The target is a bacterial thioredoxin domain-containing protein, possibly a single domain of it: MGEAMIHEITDENFESEVMDAGTPCIIEFTSDWCVLCKDMVPAFEKVAEELGDKVKFCNVDTGKQRKLGITFAVGSLPYVVYVANGEMTPLFDELVSVDRLRERVQFMLDGGEVATTRPVNLAHLHR

The starting binder is a nanobody (VHH): QVQLVESGGGLVQPGGSLRLSCVDSRSLISESIANWYRQAPGKERELVAALNPFGLTTYADSVKGRFTISRDNAKNTVYLQMRDLKPEDTAVYYCNLLTVADGSLTPWGQGTQVTVSS

Predicted structure:
């Protein structure tokens, strides 16, 4: 079975599929109109195949799931967050290689703390 | 009309603690992302902590492990508990809400001054 398990998350199923999952989750925010998101797909699928038994890999289509896009303050795509223990940790706000994705996900699973190098999206603070 | 009131700031020595409060008279806190920001003199306003409606939190690296955001929906209040305060935490602290239903952001309030000095 070589098929990657990437769970489609909607405004309606988020709580049951993520908050109640019982495992850490990695969530990629994408859209159909995001060109770079298409380039991220192979990396996300590869890492999901390798680590999917330890962390739940999820996708949110921000074009369809407007509330989730706002709730997670998504500003740029692709955007990847790690959710565990009541906390969300932004991992990437740009296209990354499979090696960088694998390394960062494994670091989070090992209990590491990612030094954030990306600002939280501040577009909503602008007046 | 501005509906948010920040309070709880003050003068404190390094290593001290303060709890900031942000009260929303319109009872929107449970349906919003609650944010705490700070602005030091001569610097841009920066996000310090956020709490979304699912209870997920995000912190700036500079405050992780020292600051805790929380809310009390019954009192329409968001808190920022600050521990192990440092001189670099000196700033005016502001809260606002991002309403999930329509993405609207509350106007900035007056803020509350936090001063950490030896």
């Amino acid at each position: 079975m070589g098929e990657a398990m990437i769970h489609e998350i909607t405004d309606e199923n988020f709580e049951s599929e993520v908050m109640d999952a019982g495992t850490p989750c990695i969530i990629e925010f994408t859209s159909d109109w995001c060109v770079l998101c298409k380039d991220m797909v192979p990396a996300f699928e590869k890492v999901a195949e390798e680590l999917g038994d330890k962390v739940k890999f999820c996708n949110v289509d921000t074009g369809k799931q407007r509330k989730l896009g706002i709730t997670f303050a998504v500003g740029s795509l692709p955007y990847v967050v790690y959710v565990a223990n009541g906390e969300m940790t932004p991992l990437f706000d740009e296209l990354v290689s499979v090696d960088r994705l694998r390394e960062r996900v494994q670091f989070m699973l090992d209990g590491g703390e990612v030094a954030t190098t990306r600002p939280v999206n501040l577009a909503h603070l602008h007046r | 009309q501005v509906q948010l009131v920040e309070s709880g700031g003050g003068l404190v020595q390094p290593g001290g603690s303060l709890r900031l409060s942000c009260v929303d008279s319109r009872s929107l806190i449970s349906e919003s992302i609650a944010n705490w920001y700070r602005q030091a003199p001569g610097k841009e306003r920066e996000l310090v902590a956020a709490l979304n409606p699912f209870g997920l939190t995000t912190y700036a690296d500079s405050v992780k492990g020292r600051f805790t955001i929380s809310r009390d929906n019954a009192k329409n209040t968001v808190y920022l508990q600050m521990r192990d305060l440092k001189p670099e935490d000196t700033a005016v602290y502001y809260c606002n809400l991002l309403t999930v239903a329509d993405g609207s952001l509350t106007p900035w309030g007056q803020g509350t001054q936090v001063t950490v000095s030896s």

Residues are numbered sequentially along each chain, not by an antibody scheme. The site spans helical residues around the target's F14, M19 and K67 to F72, a strand region from V83 to M88, and loop residues including A115 and V120. The nanobody's CDR2 lays F54 and L56 against a largely nonpolar patch, while T57 pairs with the target's backbone. Its I33, N52, L98 and V100 meet the helix carrying the target's K67, I70 and T71.

All structures and effects below come from a prediction model, and real binding may differ. Each round alters the parent, meaning the best design so far.

## Round 1: L56->V

L56->V in CDR2 is predicted to be very harmful. The parent's leucine nestles among the target's M19, F72, V83, G86 and E87, whereas the variant cannot be placed reliably. Valine is also nonpolar but one carbon shorter, so it probably leaves this pocket underfilled.

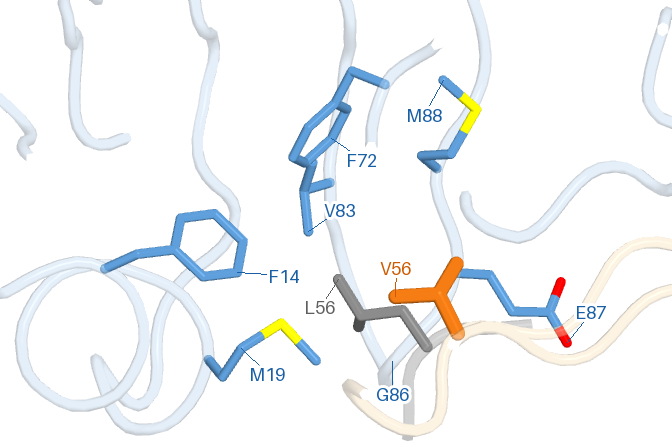
L56->V beside the target's M19, F72 and V83, with the old side chain gray, the new one orange and target residues blue. Throughout, dashed lines are the polar contacts of just the one model drawn; the text counts only contacts that most of the models share.

## Round 2: L56->H and L105->S

With L56->H and, in CDR3, L105->S, predicted affinity falls. No dependable complex emerges. L105 has no consistent partner on the target, so suspicion rests on the polar histidine ring entering leucine's greasy pocket, though the pair cannot be separated.

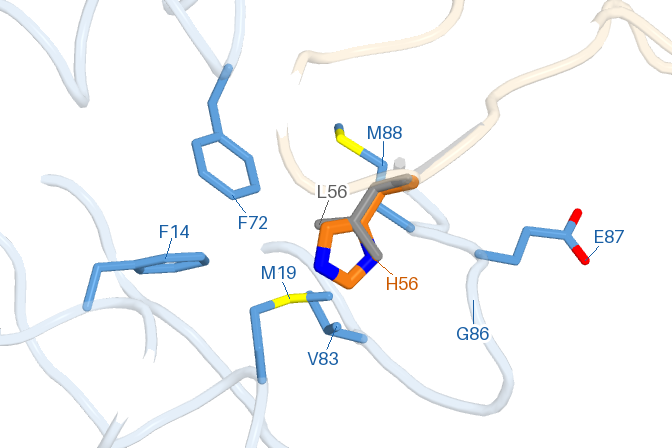
L56->H, overlaid on the parent's pose, near the target's M19, F72 and V83.

## Round 3: F54->R

F54->R in CDR2 is expected to reduce affinity. The phenyl ring lies against the target's F14, M19, L68 and T71, and with arginine the binding mode becomes uncertain. A flexible, charged side chain is likely a poor replacement on this mostly hydrophobic surface.

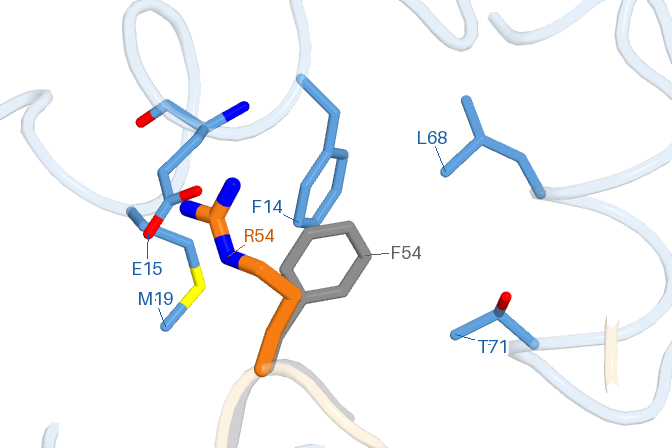
F54->R, overlaid on the parent's pose, near the target's F14, M19, L68 and T71.

## Round 4: N52->H and P107->I

The predicted effect of N52->H in CDR2 with P107->I in CDR3 is strongly negative. N52 rests against the target's T71, P107 makes no lasting contact, and the variant finds no clear placement. Histidine may crowd the helix, or losing proline may loosen CDR3.

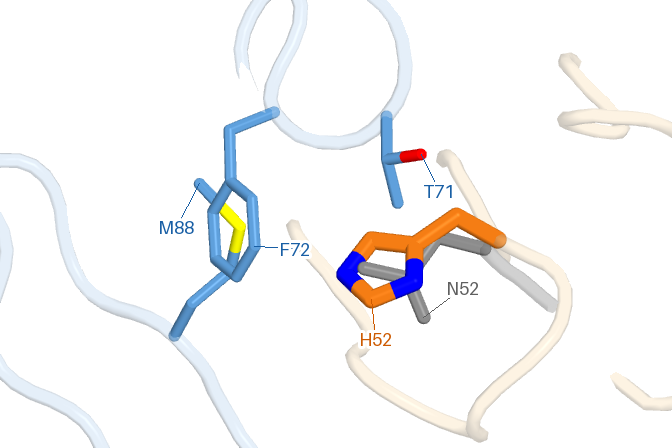
N52->H, overlaid on the parent's pose, near the target's T71, F72 and M88.

## Round 5: L56->P and L98->F

Predicted affinity decreases sharply with L56->P and L98->F, and the model cannot settle on a complex. Proline would shorten the reach toward the target's M19 and F72 and constrain the CDR2 backbone. In CDR3, phenylalanine adds bulk where leucine already meets the target's I70. Either could be responsible.

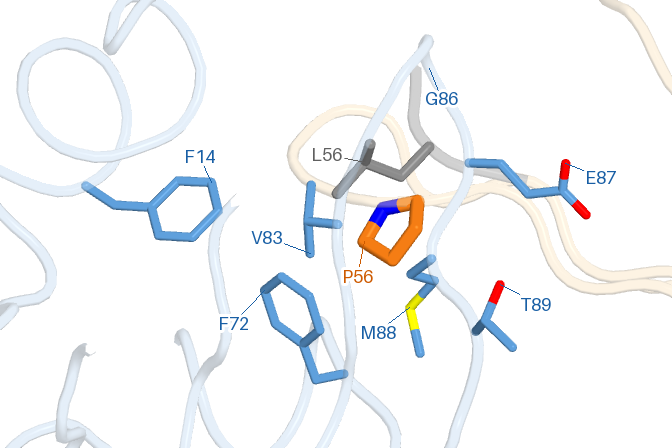
L56->P, overlaid on the parent's pose, near the target's F14, F72 and V83.

## Round 6: T57->E and D102->I

Together, T57->E and D102->I are expected to reduce affinity greatly. T57 forms main-chain hydrogen bonds with the target's G86 and M88, while D102 in CDR3 only grazes its R66. The variant has no trustworthy pose to inspect. Glutamate could in principle keep those bonds, but it favors an extended backbone less than threonine and brings negative charge near the target's E87.

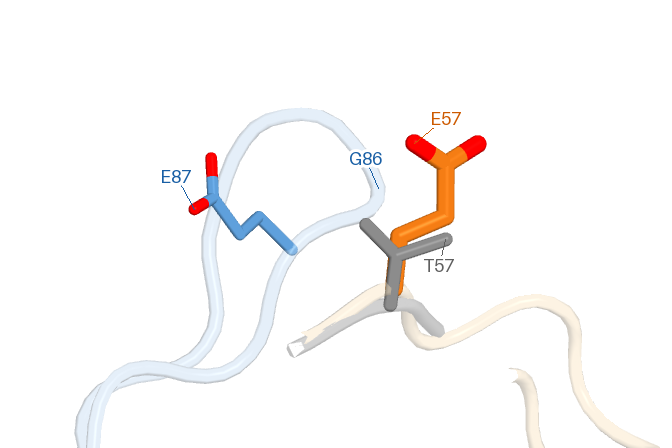
T57->E, overlaid on the parent's pose, near the target's G86 and E87.

## Round 7: N52->E and L98->I

Combining N52->E with L98->I is predicted to be very harmful. The original residues touch the target's T71 and I70, respectively, and the variant's position is unresolved. A longer, charged residue at 52 may fit badly, although the altered branching at 98 could also matter.

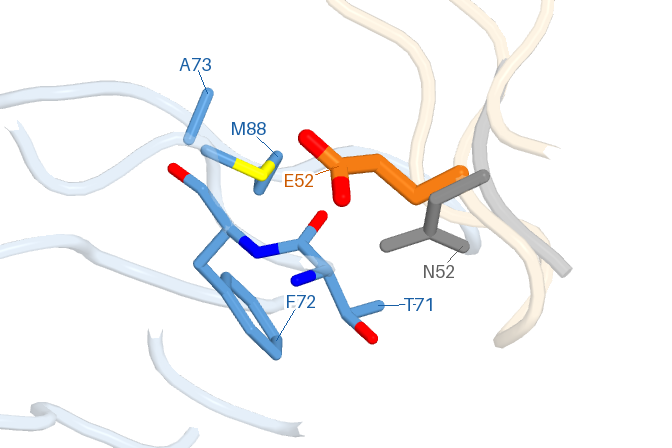
N52->E, overlaid on the parent's pose, near the target's T71, F72 and A73.

## Round 8: T99->S and A101->E

With T99->S and A101->E in CDR3, predicted affinity rises. Where alanine only brushes the target's R66, E101 hydrogen-bonds to it through its own backbone and forms a salt bridge with the target's K67. The binder's V100 shifts from K67 to I70, and position 99 stays in marginal contact with I70. Charge pairing is the likeliest source of the gain, and both substitutions enter the parent.

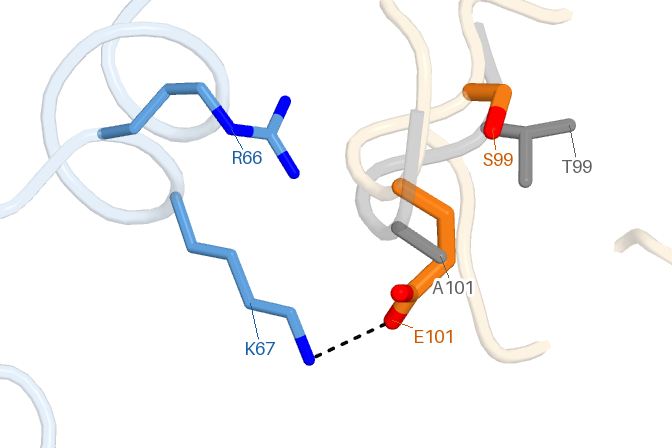
A101->E and T99->S, with the target's R66 and K67.

## Round 9: L56->I and T58->V

The predicted effect of L56->I with T58->V is negative. Isoleucine keeps the target's M19, F72, E87 and M88, trading V83 and G86 for F14. Valine lacks the hydroxyl with which T58 bonds to the backbone of the target's M88, and only skims M88 and P90. Since the pocket stays occupied, the uncompensated loss at 58 seems the likelier cost.

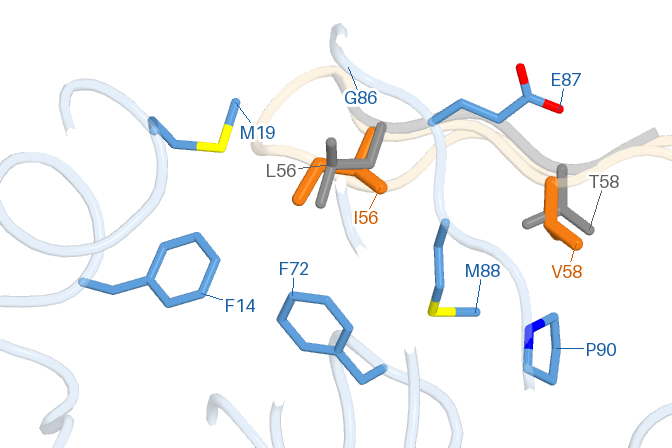
L56->I and T58->V among the target's F14, M19, F72, M88 and P90.

## Round 10: T58->D and Y59->F

Predicted affinity decreases with T58->D and Y59->F in CDR2. Aspartate also loses the bond to the target's M88, making only glancing contact with M88, P90 and V120, nonpolar neighbors that offer its charge little. Either ring at 59 just reaches the target's E87, which again points to position 58.

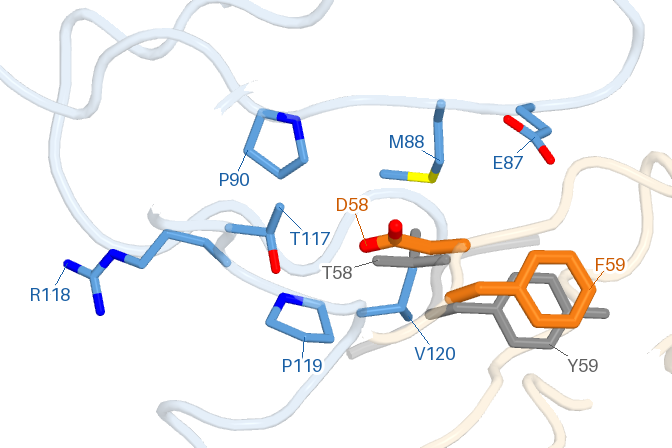
T58->D and Y59->F near the target's E87, M88, P90 and V120.

## Round 11: I33->V

I33->V in CDR1 is predicted to be helpful, and it joins the parent. Both side chains sit against the target's T71, so the contacts do not explain the gain. The smaller residue may simply fit more comfortably beside the helix.

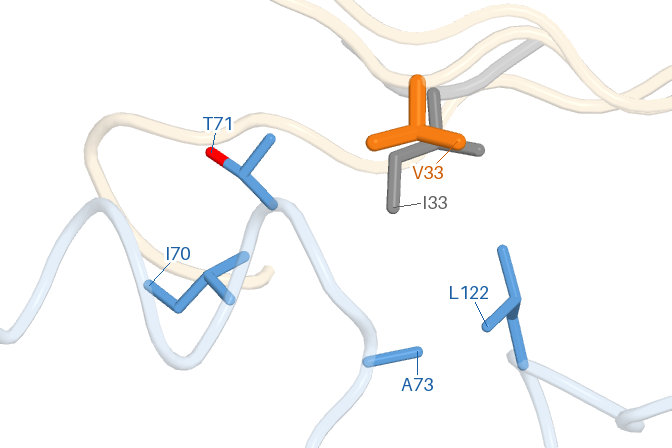
I33->V beside the target's I70, T71 and A73.

## Round 12: L56->R and G103->M

Predicted affinity falls steeply with L56->R and G103->M, and no credible pose remains. Arginine would carry a charge into leucine's place beside the target's M19 and F72. Methionine replaces a CDR3 glycine lying just within reach of the target's I70, and may restrict the loop. Both are plausible liabilities.

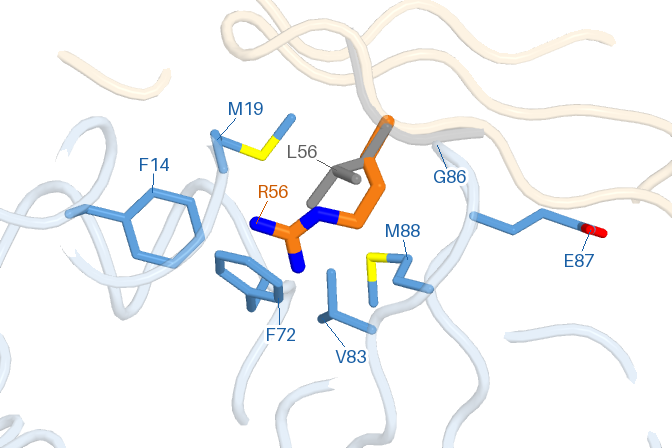
L56->R, overlaid on the parent's pose, near the target's M19, F72 and V83.

## Round 13: L56->I and L105->Y

L56->I with L105->Y is expected to enhance affinity, and both are carried forward. I56 makes the same contacts as in round 9, while Y105 reaches the target's H126, giving that position a steady partner. The binder's T58 now leans on the target's M88, and its F54 loses M19. Ring contact with histidine may supply the gain; isoleucine is evidently acceptable here, but its own contribution is unknown.

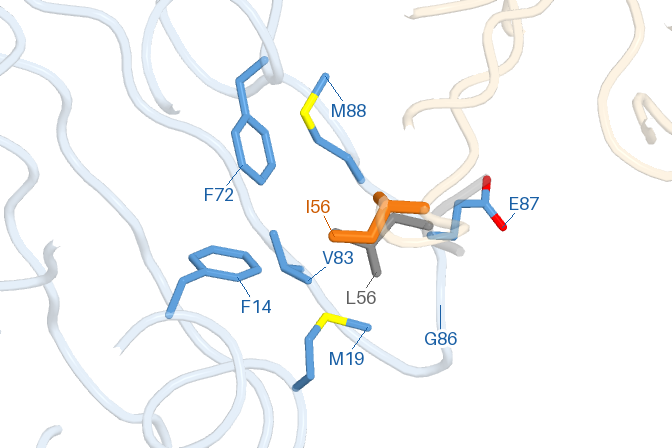
L56->I among the target's F14, M19, F72 and M88.

## Round 14: N52->G and F54->Y

The pair N52->G and F54->Y is predicted to be harmful. Glycine gives up the contact with the target's T71. Tyrosine hydrogen-bonds to the backbone of the target's D11 and touches F14 and E15, but leaves L68 and T71. The binder's I56 exchanges F14 for V83, and its L47 loses L125. The new hydrogen bond apparently cannot repay the lost hold on the helix.

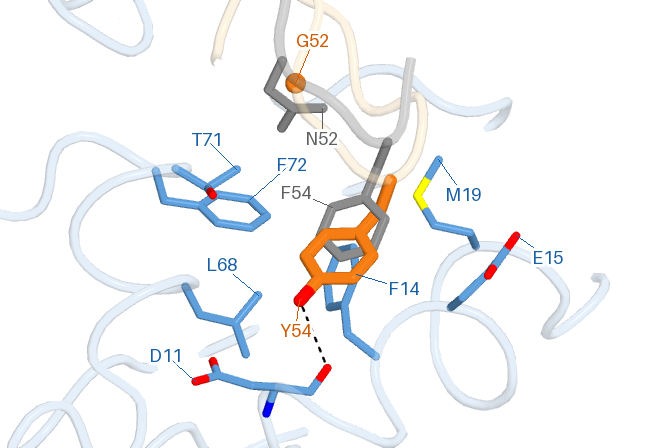
F54->Y and N52->G, with the target's D11, F14, E15, L68 and T71.

## Round 15: I56->R and V100->Q

The predicted effect of I56->R with V100->Q is strongly negative. In this parent, I56 fills the pocket at the target's F14, M19 and F72, and V100 meets its T71. Both nonpolar residues become polar, and the variant cannot be docked with confidence. The echo of round 12 implicates arginine without clearing glutamine.

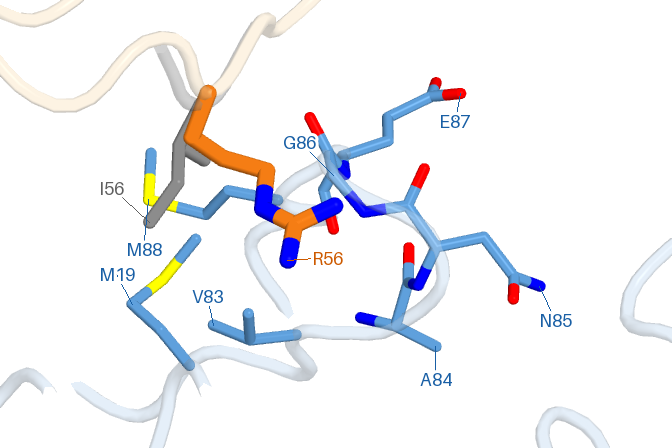
I56->R, overlaid on the parent's pose, near the target's M19, V83 and E87.

## Round 16: F54->D and T58->S

F54->D with T58->S is expected to reduce affinity substantially. The nanobody adopts a different pose, so position 54 leaves the target's F14, L68 and T71, and position 58 leaves M88 and P90. Instead, D54 forms a salt bridge with the target's R66, while S58 touches the target's W33 and bonds to the backbone of its L77. These new contacts probably reflect the loss of the original hydrophobic anchoring.

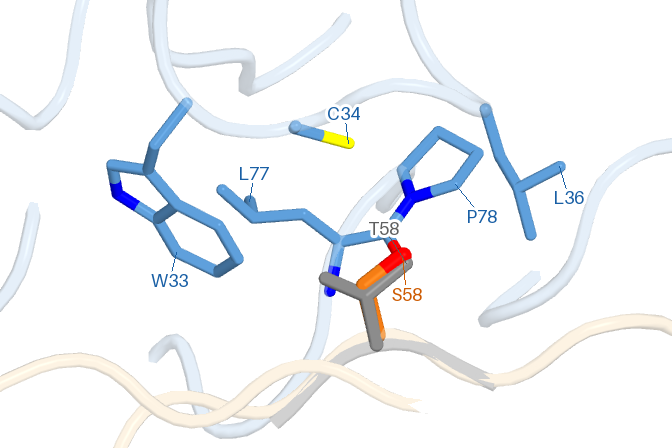
T58->S, with the parent overlaid on the new pose, near the target's W33 and L77.

## Round 17: T58->Y and T106->S

Predicted affinity increases with T58->Y and T106->S, and the parent takes both. Tyrosine retains threonine's contacts with the target's M88 and P90 and extends to L122, although the binder's L47 loses L125. Position 106 in CDR3 stays clear of the target. The ring probably helps by covering nonpolar surface that valine and aspartate could hardly reach.

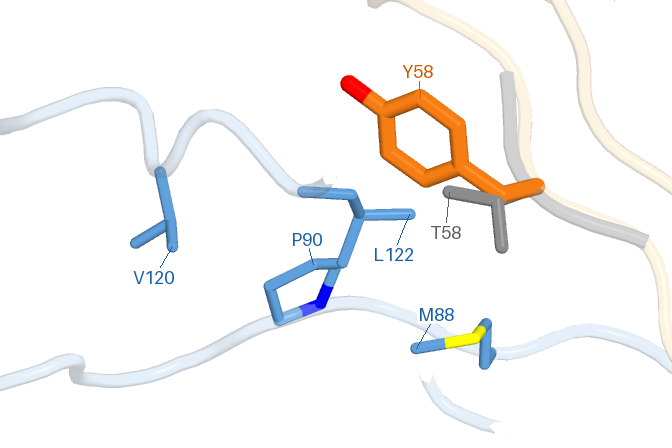
T58->Y against the target's M88, P90 and L122.

## Round 18: G103->R

G103->R is predicted to be very harmful. Arginine turns a faint contact with the target's I70 into a firm one. The binder's N52 gains a hydrogen bond to the backbone of the target's T71, P53 touches T71 and L47 regains L125, while I56 loses E87. These contacts do not explain the drop. CDR3 may need glycine's flexibility or small size, which would also fit round 12.

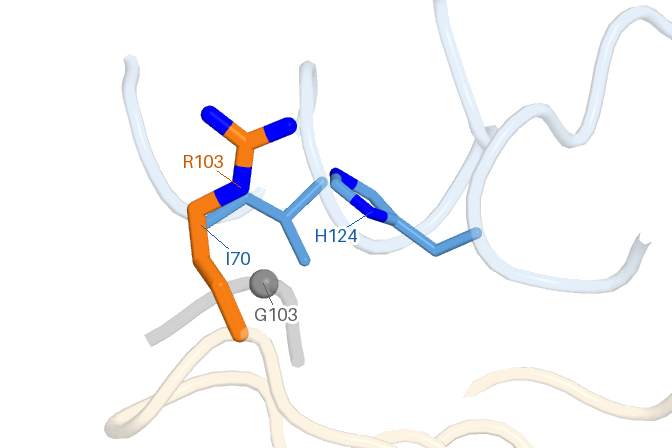
G103->R near the target's I70 and H124.

## The resulting design

The best design comes from round 17: QVQLVESGGGLVQPGGSLRLSCVDSRSLISESVANWYRQAPGKERELVAALNPFGITYYADSVKGRFTISRDNAKNTVYLQMRDLKPEDTAVYYCNLLSVEDGSYSPWGQGTQVTVSS

It carries I33->V, L56->I, T58->Y, T99->S, A101->E, L105->Y and T106->S. Its modelled interface is confident, and its predicted affinity is far above that of the starting nanobody.

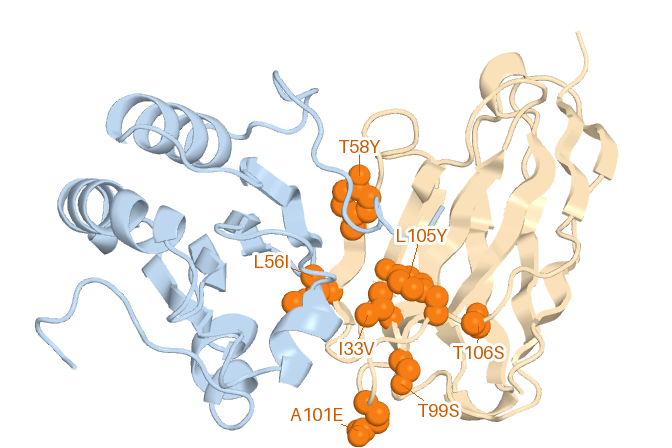
The final complex, with the target pale blue, the binder pale orange and side chains that differ from the start as orange spheres.

## What this target wants

The predictions favor a hydrophobic CDR2 core: phenylalanine at 54 against the target's F14, L68 and T71, and leucine or isoleucine at 56 beside its M19 and F72. T57 supplies backbone pairing with the target's G86 and M88, and tyrosine at 58 covers its M88, P90 and L122.

Along the target's I70 and T71 helix, the favored binder residues are modest in size: V33, N52 and L98. Charge suits the rim, where the binder's E101 pairs with the target's K67 and its framework K64 with E87. The binder's Y105, N96 and W108 gather around the target's H126.

The predictions argue against charge at binder positions 54 and 56, a shorter or polar residue at 56, and valine, aspartate or serine at 58. They also favor keeping N52 and leaving G103 free of a long side chain. Evidence from paired substitutions is tentative, and an added contact appears worthwhile only when the core and the loop shapes can accommodate it.